# Side-chain preferences at the interface between a minibinder and Glr2124

A phenylalanine on a strand of the *Gloeobacter* protein Glr2124 marks the site considered here. It follows a loop proline, and near it runs a helix bearing both hydrophobic and charged side chains. An 83-residue minibinder is edited against this surface, each variant being made from the running best and compared with it. All structures and changes in binding are computed from predicted interfaces, and none is measured.

Target sequence: MGKHADGGAMSELREQLQQMVDEAQWPDLTIHALNGRVIMVSRALKLVEVGEALVGDDTARFTVWLERGMLYKPTEAEIHERNRTAHRYEALIVRPFVLVHDHGLESAVL

Starting binder: NKRKELIEKLLAIRKNLLKAVEGNDEEALEKALSYVKSKKLRKKVKKIFKEGKEMHKEDPSFSAPRIAKMVLIEIVNFERENQ

Predicted structure:
């Protein structure tokens, strides 16, 4: 018997979102980005944190992050430029958005 | 405080966009657009709003709050590109 408080629903949601985070390659993201659905997310935020705000329709946190530049939509030029790099990405889909982390060139010296 | 003023402006735009989507209220849409000075950006906002409203009718997962977020992202991106 658990003495667990009302945190179970948020813990379950966060766990579900975390399981949905997956590696992505930029070519697979390109069409979504051109359709304006990709949100680039600062490394200062976890993807699941932004995902939780979208699922719960928490506009206040979303607006603050957006104003601070921690969330942004890549430009068309950036979208095409990223097709030429070997960056590692993680993505989390919360319809209609695709939330993306850019992990940079890890061991890309080759 | 400029940051606080911008956030309040964005939240006011959101509030009116929600009314416009949920109530099919043209007056609410015009009130939201009154915060947007650029004619080019107003056209983008109207386009996104129309597309989002159609999606909202066809698929509830395109909720009014998410449609509003699509518009807010465009506004912030537009202002960032024109600084």
């Amino acid at each position: 018997m658990g003495k667990h408080a009302d945190g179970g629903a948020m813990s379950e949601l966060r766990e579900q979102l975390q399981q949905m985070v997956d590696e992505a390659q930029w070519p697979d993201l390109t069409i979504h980005a051109l359709n304006g659905r990709v949100i680039m997310v600062s490394r200062a935020l976890k993807l699941v944190e932004v995902g939780e705000a979208l699922v719960g329709d928490d506009t206040a946190r979303f607006t603050v992050w957006l104003e601070r530049g921690m969330l942004y939509k890549p430009t068309e030029a950036e979208i095409h430029e990223r097709n030429r790099t070997a960056h590692r990405y993680e993505a989390l889909i919360v319809r209609p958005f695709v939330l993306v982390h850019d992990h940079g060139l890890e061991s890309a010296v080759l | 405080n400029k940051r606080k003023e911008l956030i309040e402006k964005l939240l006011a735009i959101r509030k009116n966009l929600l009314k416009a989507v949920e109530g099919n209220d043209e007056e609410a849409l015009e009130k939201a657009l009154s915060y947007v000075k650029s004619k080019k950006l107003r056209k983008k906002v109207k386009k996104i709003f129309k597309e989002g409203k159609e999606m909202h009718k066809e698929d509830p997962s395109f909720s009014a709050p998410r449609i509003a977020k699509m518009v807010l992202i465009e506004i912030v991106n537009f202002e960032r590109e024109n600084q």

In the starting model, binder helix 1 lies along target T59, T63 and E67. Binder helix 4 meets the phenylalanine, target F97, together with target F62, L66 and K73.

## The end of helix 4

The first variant changes R to L at position 80, where the binder's arginine only grazes target L66, E67, G69, L71 and Y72. With this edit, predicted binding comes out weaker than for the running best, here the starting design. The variant cannot be placed reliably on the target, so its contacts are unknown. A long, charged side chain may suit this margin near the acidic target E67.

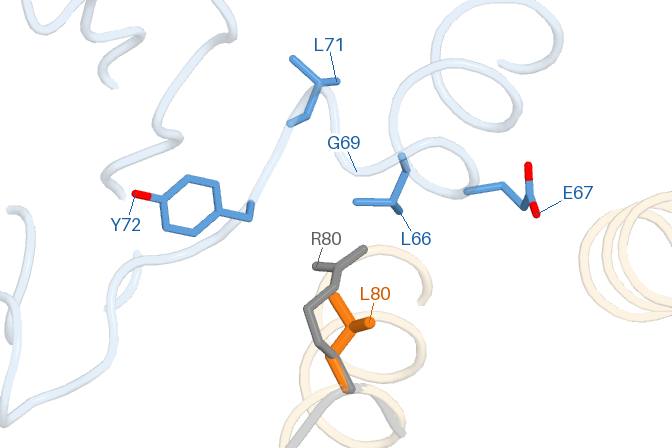
R to L at position 80, laid onto the earlier pose, with the old side chain gray, the new one orange and target L66, E67, G69, L71 and Y72 blue. Each close-up shows one of several predicted models, with close polar atoms joined by dashes; the text follows the consensus of the predictions, so the two can differ.

The next variant pairs R to G at position 3 with R to Y at position 80. Binder R3, in helix 1, forms a salt bridge with target E67 and lies near the like-charged target R68, while binder R80 makes the same glancing contacts. With both edits in place, the binder is predicted to underperform the running best. No dependable pose emerges. Glycine gives up the salt bridge and tends to loosen helices, but its effect cannot be separated from that of the tyrosine.

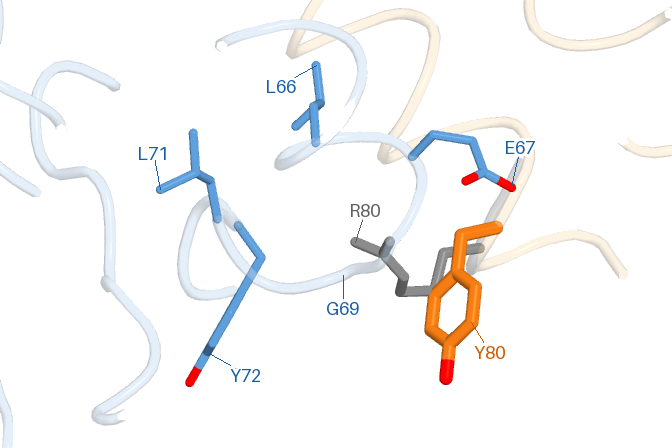
R to Y at position 80, laid onto the earlier pose beside target L66, E67, G69, L71 and Y72.

Another variant changes R to H at position 80, again replacing the arginine that skims target E67 and its neighbours. The computed call is weakened binding relative to the running best. The pose is again uncertain. Histidine, like leucine and tyrosine, lacks a steady positive charge, which may explain the pattern. Binder R80 stays.

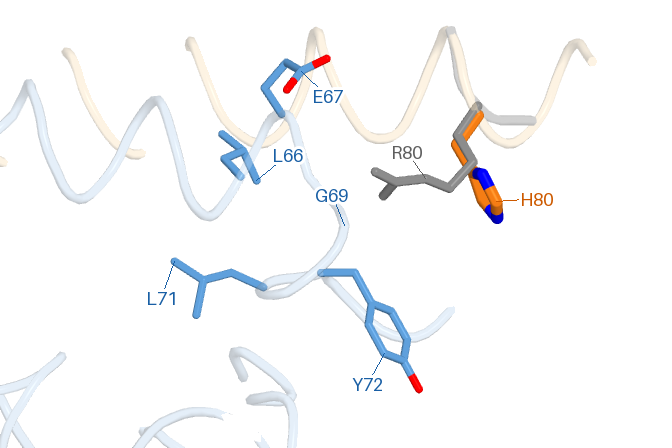
R to H at position 80, overlaid on the earlier pose with target L66, E67, G69, L71 and Y72.

## The middle of helix 4

Binder E74 forms a salt bridge with target K73, and E to Q at position 74 removes its charge while keeping nearly the same shape. Predicted binding with this edit worsens. The glutamine's contacts are unresolved, but the similarity in shape suggests that the charge is what matters opposite the lysine.

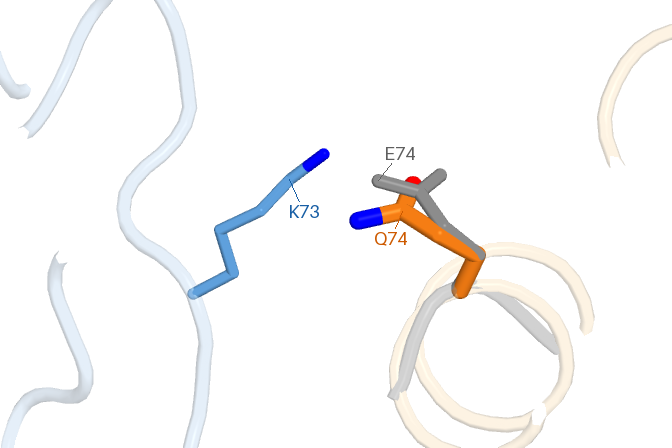
E to Q at position 74, laid onto the earlier pose opposite target K73.

Binder I73 sits against a hydrophobic cluster of target I39, F62, L66 and F97. For the variant with I to D at position 73, the modelled interface binds worse. No trustworthy placement is found. The likely cost is that of stripping water from a carboxylate among nonpolar side chains that offer nothing in return.

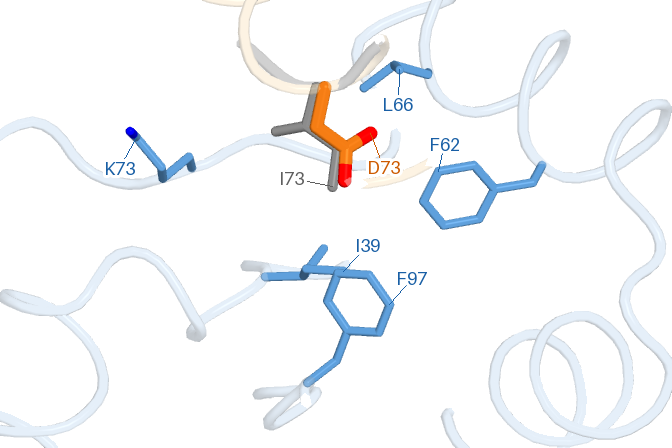
I to D at position 73, laid onto the earlier pose among target I39, F62, L66, K73 and F97.

The edit I to L at position 73 presents the same cluster with an isomer of the original residue. With leucine, predicted binding comes out about equal to the running best. This pose is also uncertain, but the comparison with aspartate suggests that hydrophobic character counts for more than exact branching. The starting design remains the running best.

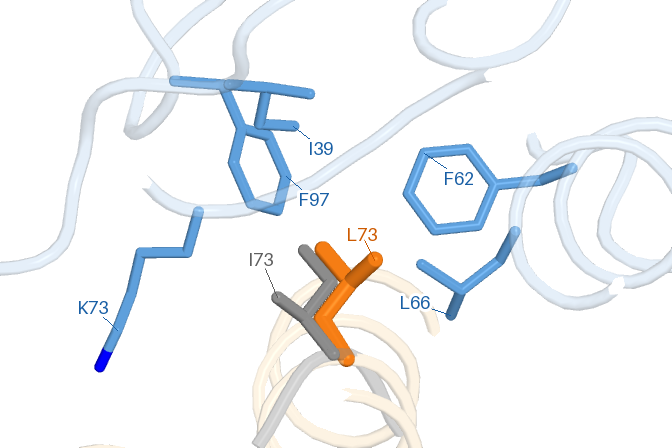
I to L at position 73, overlaid on the earlier pose with target I39, F62, L66, K73 and F97.

## Helix 1 and the flanks of helix 4

Binder L6 rests against target E67, and the next edit is L to K at position 6. With lysine in place, the binder is predicted to outbind the running best, and the edit is carried forward. The lysine also lies against target E67, and elsewhere binder E81 gains a contact with target T75. Charge complementarity may help, but no salt bridge from the lysine appears in this model, so the contacts do not fully explain the gain.

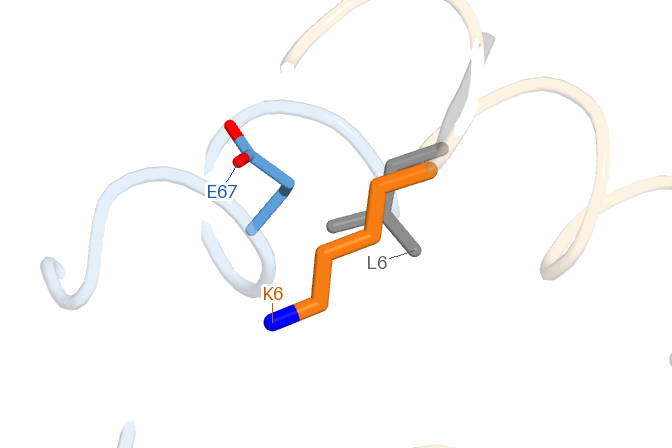
L to K at position 6, beside target E67.

Binder N77 touches target K73 and hydrogen bonds to its backbone. For N to Y at position 77, the computed call is greatly weakened binding relative to the running best. The variant has no reliable pose. The asparagine's hydrogen bond is presumably lost, and the large, rigid ring may fit poorly against this target loop.

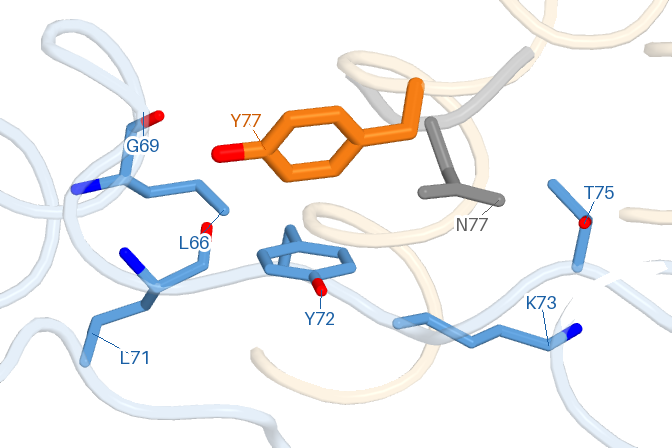
N to Y at position 77, laid onto the earlier pose near target L66, G69, L71, Y72, K73 and T75.

In the running best, binder L11 contacts target T63. Predicted binding with L to R at position 11 worsens. The arginine only brushes target V64, and other contacts shift. Among the gains is a hydrogen bond from binder S63 to target D57, but binder I7 leaves target V64, binder V76 leaves target L66, and binder N77 loses its hydrogen bond to the target backbone. Leucine may help seat the binder against the target helix, and it stays.

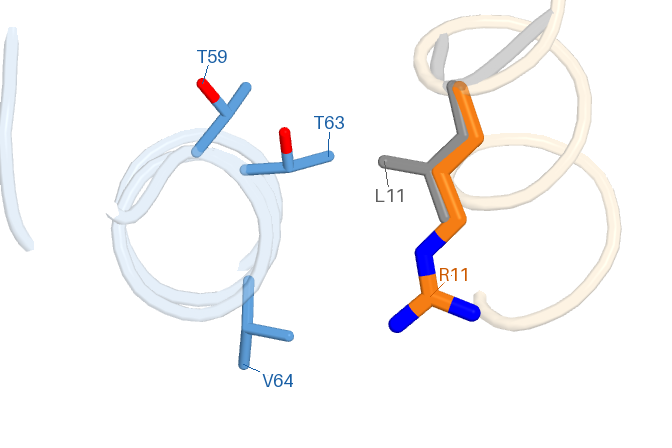
L to R at position 11, with target T59, T63 and V64.

Binder R66 lies over target P96 and F97 and hydrogen bonds to the backbone of target R95. For the variant with R to W at position 66, the modelled interface binds better, making this the running best. Tryptophan keeps the contacts with both rings but lacks the hydrogen bond, and binder K69 now also reaches target F97. A broad aromatic face probably covers proline and phenylalanine well enough to outweigh the lost bond.

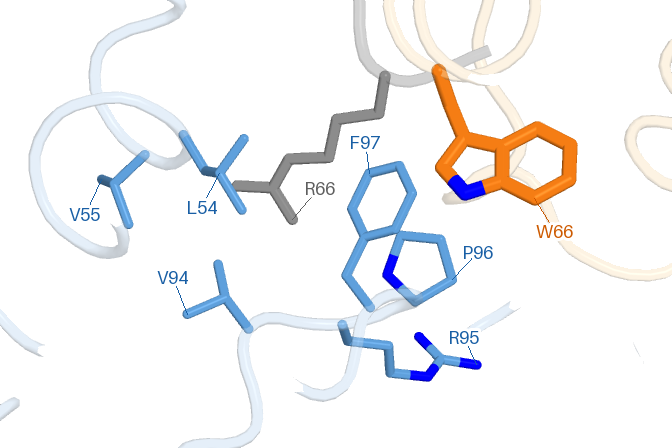
R to W at position 66, with target L54, V55, V94, R95, P96 and F97.

The next variant combines I to R at position 7 with R to Y at position 80. At this stage binder I7 contacts target V64 and E67, and binder R80 lightly touches target L66 through G69. With these edits, predicted binding comes out far weaker than for the running best. Neither new side chain can be placed with confidence. Lost hydrophobic contact on helix 1 and lost charge on helix 4 could both contribute.

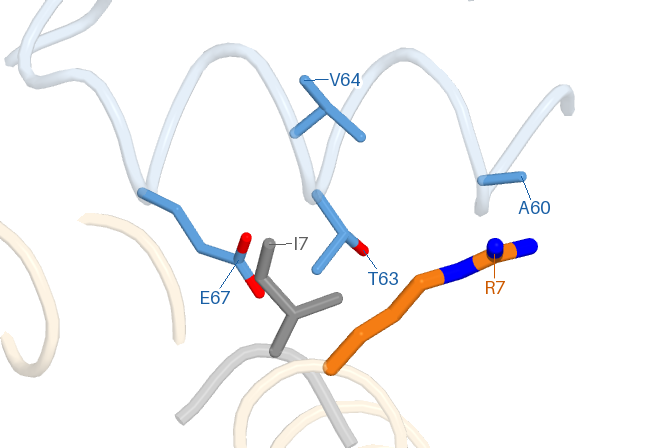
I to R at position 7, with target A60, T63, V64 and E67.

Another pair is F to V at position 62 and N to L at position 77. The binder's own F62, in a loop, leans on target P96, while binder N77 still touches target K73 and bonds to its backbone. With both edits in place, the binder is predicted to outbind the running best by a wide margin, and both are carried forward.

Binder V62 makes no steady target contact, whereas binder L77 nestles against target L66 and K73. Helix 1 also resettles. Binder K6 forms a salt bridge with target E67, binder L11 meets target T59, binder I7 exchanges target V64 and E67 for A60, and binder R3 loses its close packing with target E67. Leucine may extend the hydrophobic interface where tyrosine is too bulky, but neither edit is tried alone, so the gain belongs to the pair.

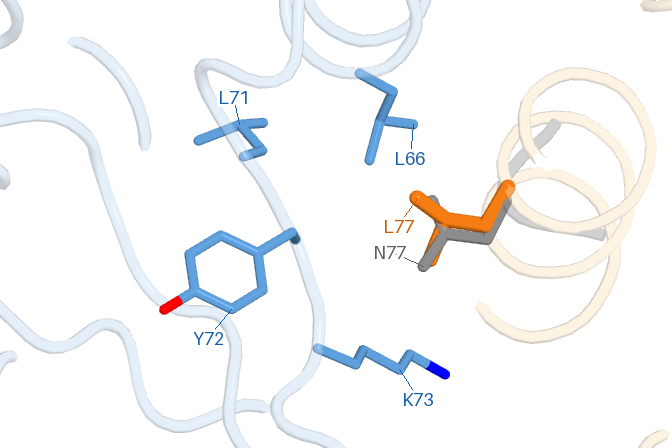
N to L at position 77, with the old binder laid onto the new pose near target L66, L71, Y72 and K73.

## The ends of the binder

Binder R3 now touches target V64 and keeps its salt bridge with target E67, close to target R68. For R to Q at position 3, the computed call is essentially unchanged binding relative to the running best. Glutamine hydrogen bonds to target E67, and relief from repulsion by target R68 may offset the lost salt bridge. The edit is not kept.

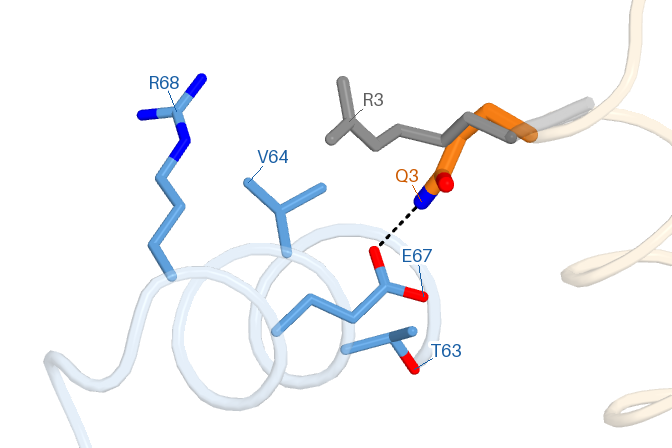
R to Q at position 3, with target T63, V64, E67 and R68.

Binder F78, on helix 4, has no consistent contact with the target. Predicted binding with F to Y at position 78 holds. Tyrosine makes no lasting contact either, so its added hydroxyl probably has little bearing on the interface. Phenylalanine stays.

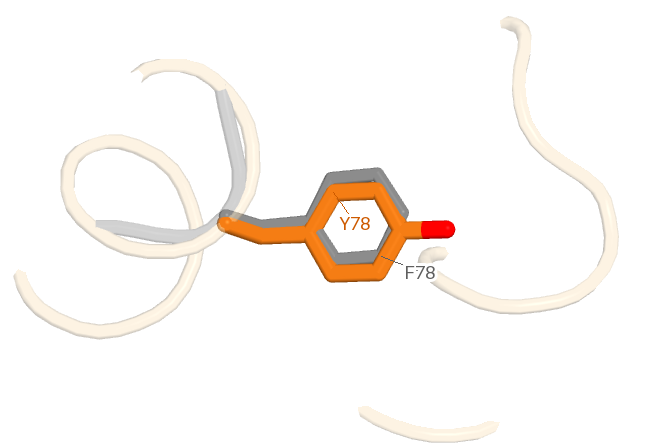
F to Y at position 78, with no target residue close enough to be drawn.

Binder K6 lies against target E67 and pairs with its charge. For the variant with K to V at position 6, the modelled interface binds about the same, and lysine is retained. Valine only grazes target T63 and E67, so the salt bridge seems dispensable in this background. The contacts do not explain why valine matches lysine here when leucine falls short earlier.

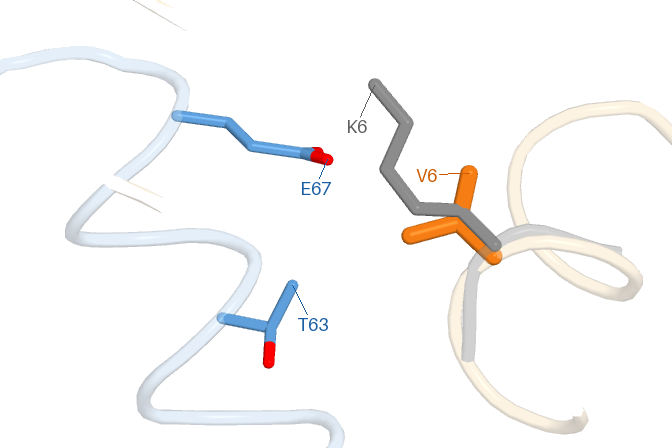
K to V at position 6, with target T63 and E67.

The edit R to K at position 3 keeps a positive charge where the binder's arginine meets target V64 and E67. With lysine, predicted binding comes out about equal to the running best, which stays as it is. The lysine remains near target R68 and forms no salt bridge, again suggesting that this ion pair adds little overall.

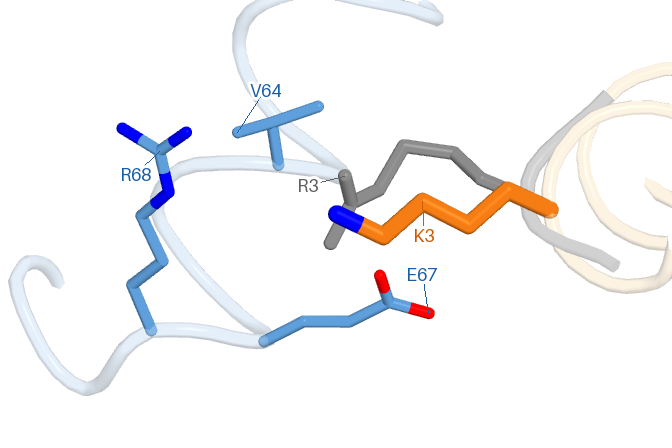
R to K at position 3, with target V64, E67 and R68.

## The interface as a whole

The best design overall carries L to K at position 6, F to V at position 62, R to W at position 66 and N to L at position 77. It is predicted to bind far better than the start, and its interface is modelled with confidence.

Final binder: NKRKEKIEKLLAIRKNLLKAVEGNDEEALEKALSYVKSKKLRKKVKKIFKEGKEMHKEDPSVSAPWIAKMVLIEIVLFERENQ

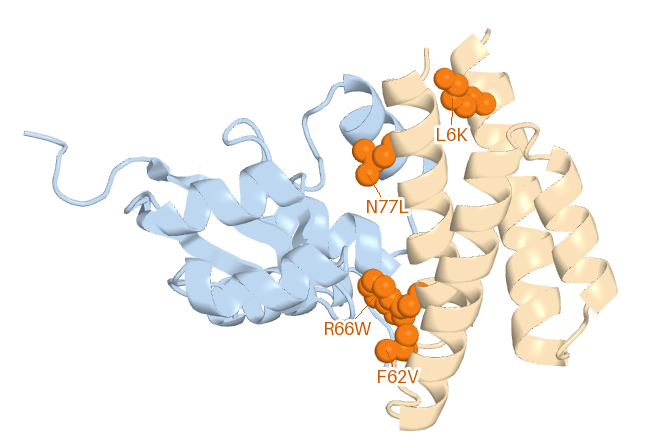
The whole final complex, with the target pale blue, the binder pale orange and the side chains that differ from the start as orange spheres.

The predictions favor a hydrophobic face on binder helix 4. Tryptophan at position 66 covers target P96 and F97 and, in the final model, also reaches target L54, V55 and V94. Isoleucine or leucine at position 73 suits target F62, L66 and F97. Leucine at position 77 adjoins target L66 and is favored together with valine at position 62.

Around this face, the predictions favor a negative charge at binder position 74, opposite target K73, along with arginine at position 80 and leucine at position 11. Isoleucine at position 7 is the safer choice, though the evidence comes only from a paired edit. Positions 3, 6 and 78 allow some latitude. The changes to avoid, on these predictions, are aspartate at position 73, tyrosine at position 77, arginine at position 11, and removal of the charge at position 74 or 80.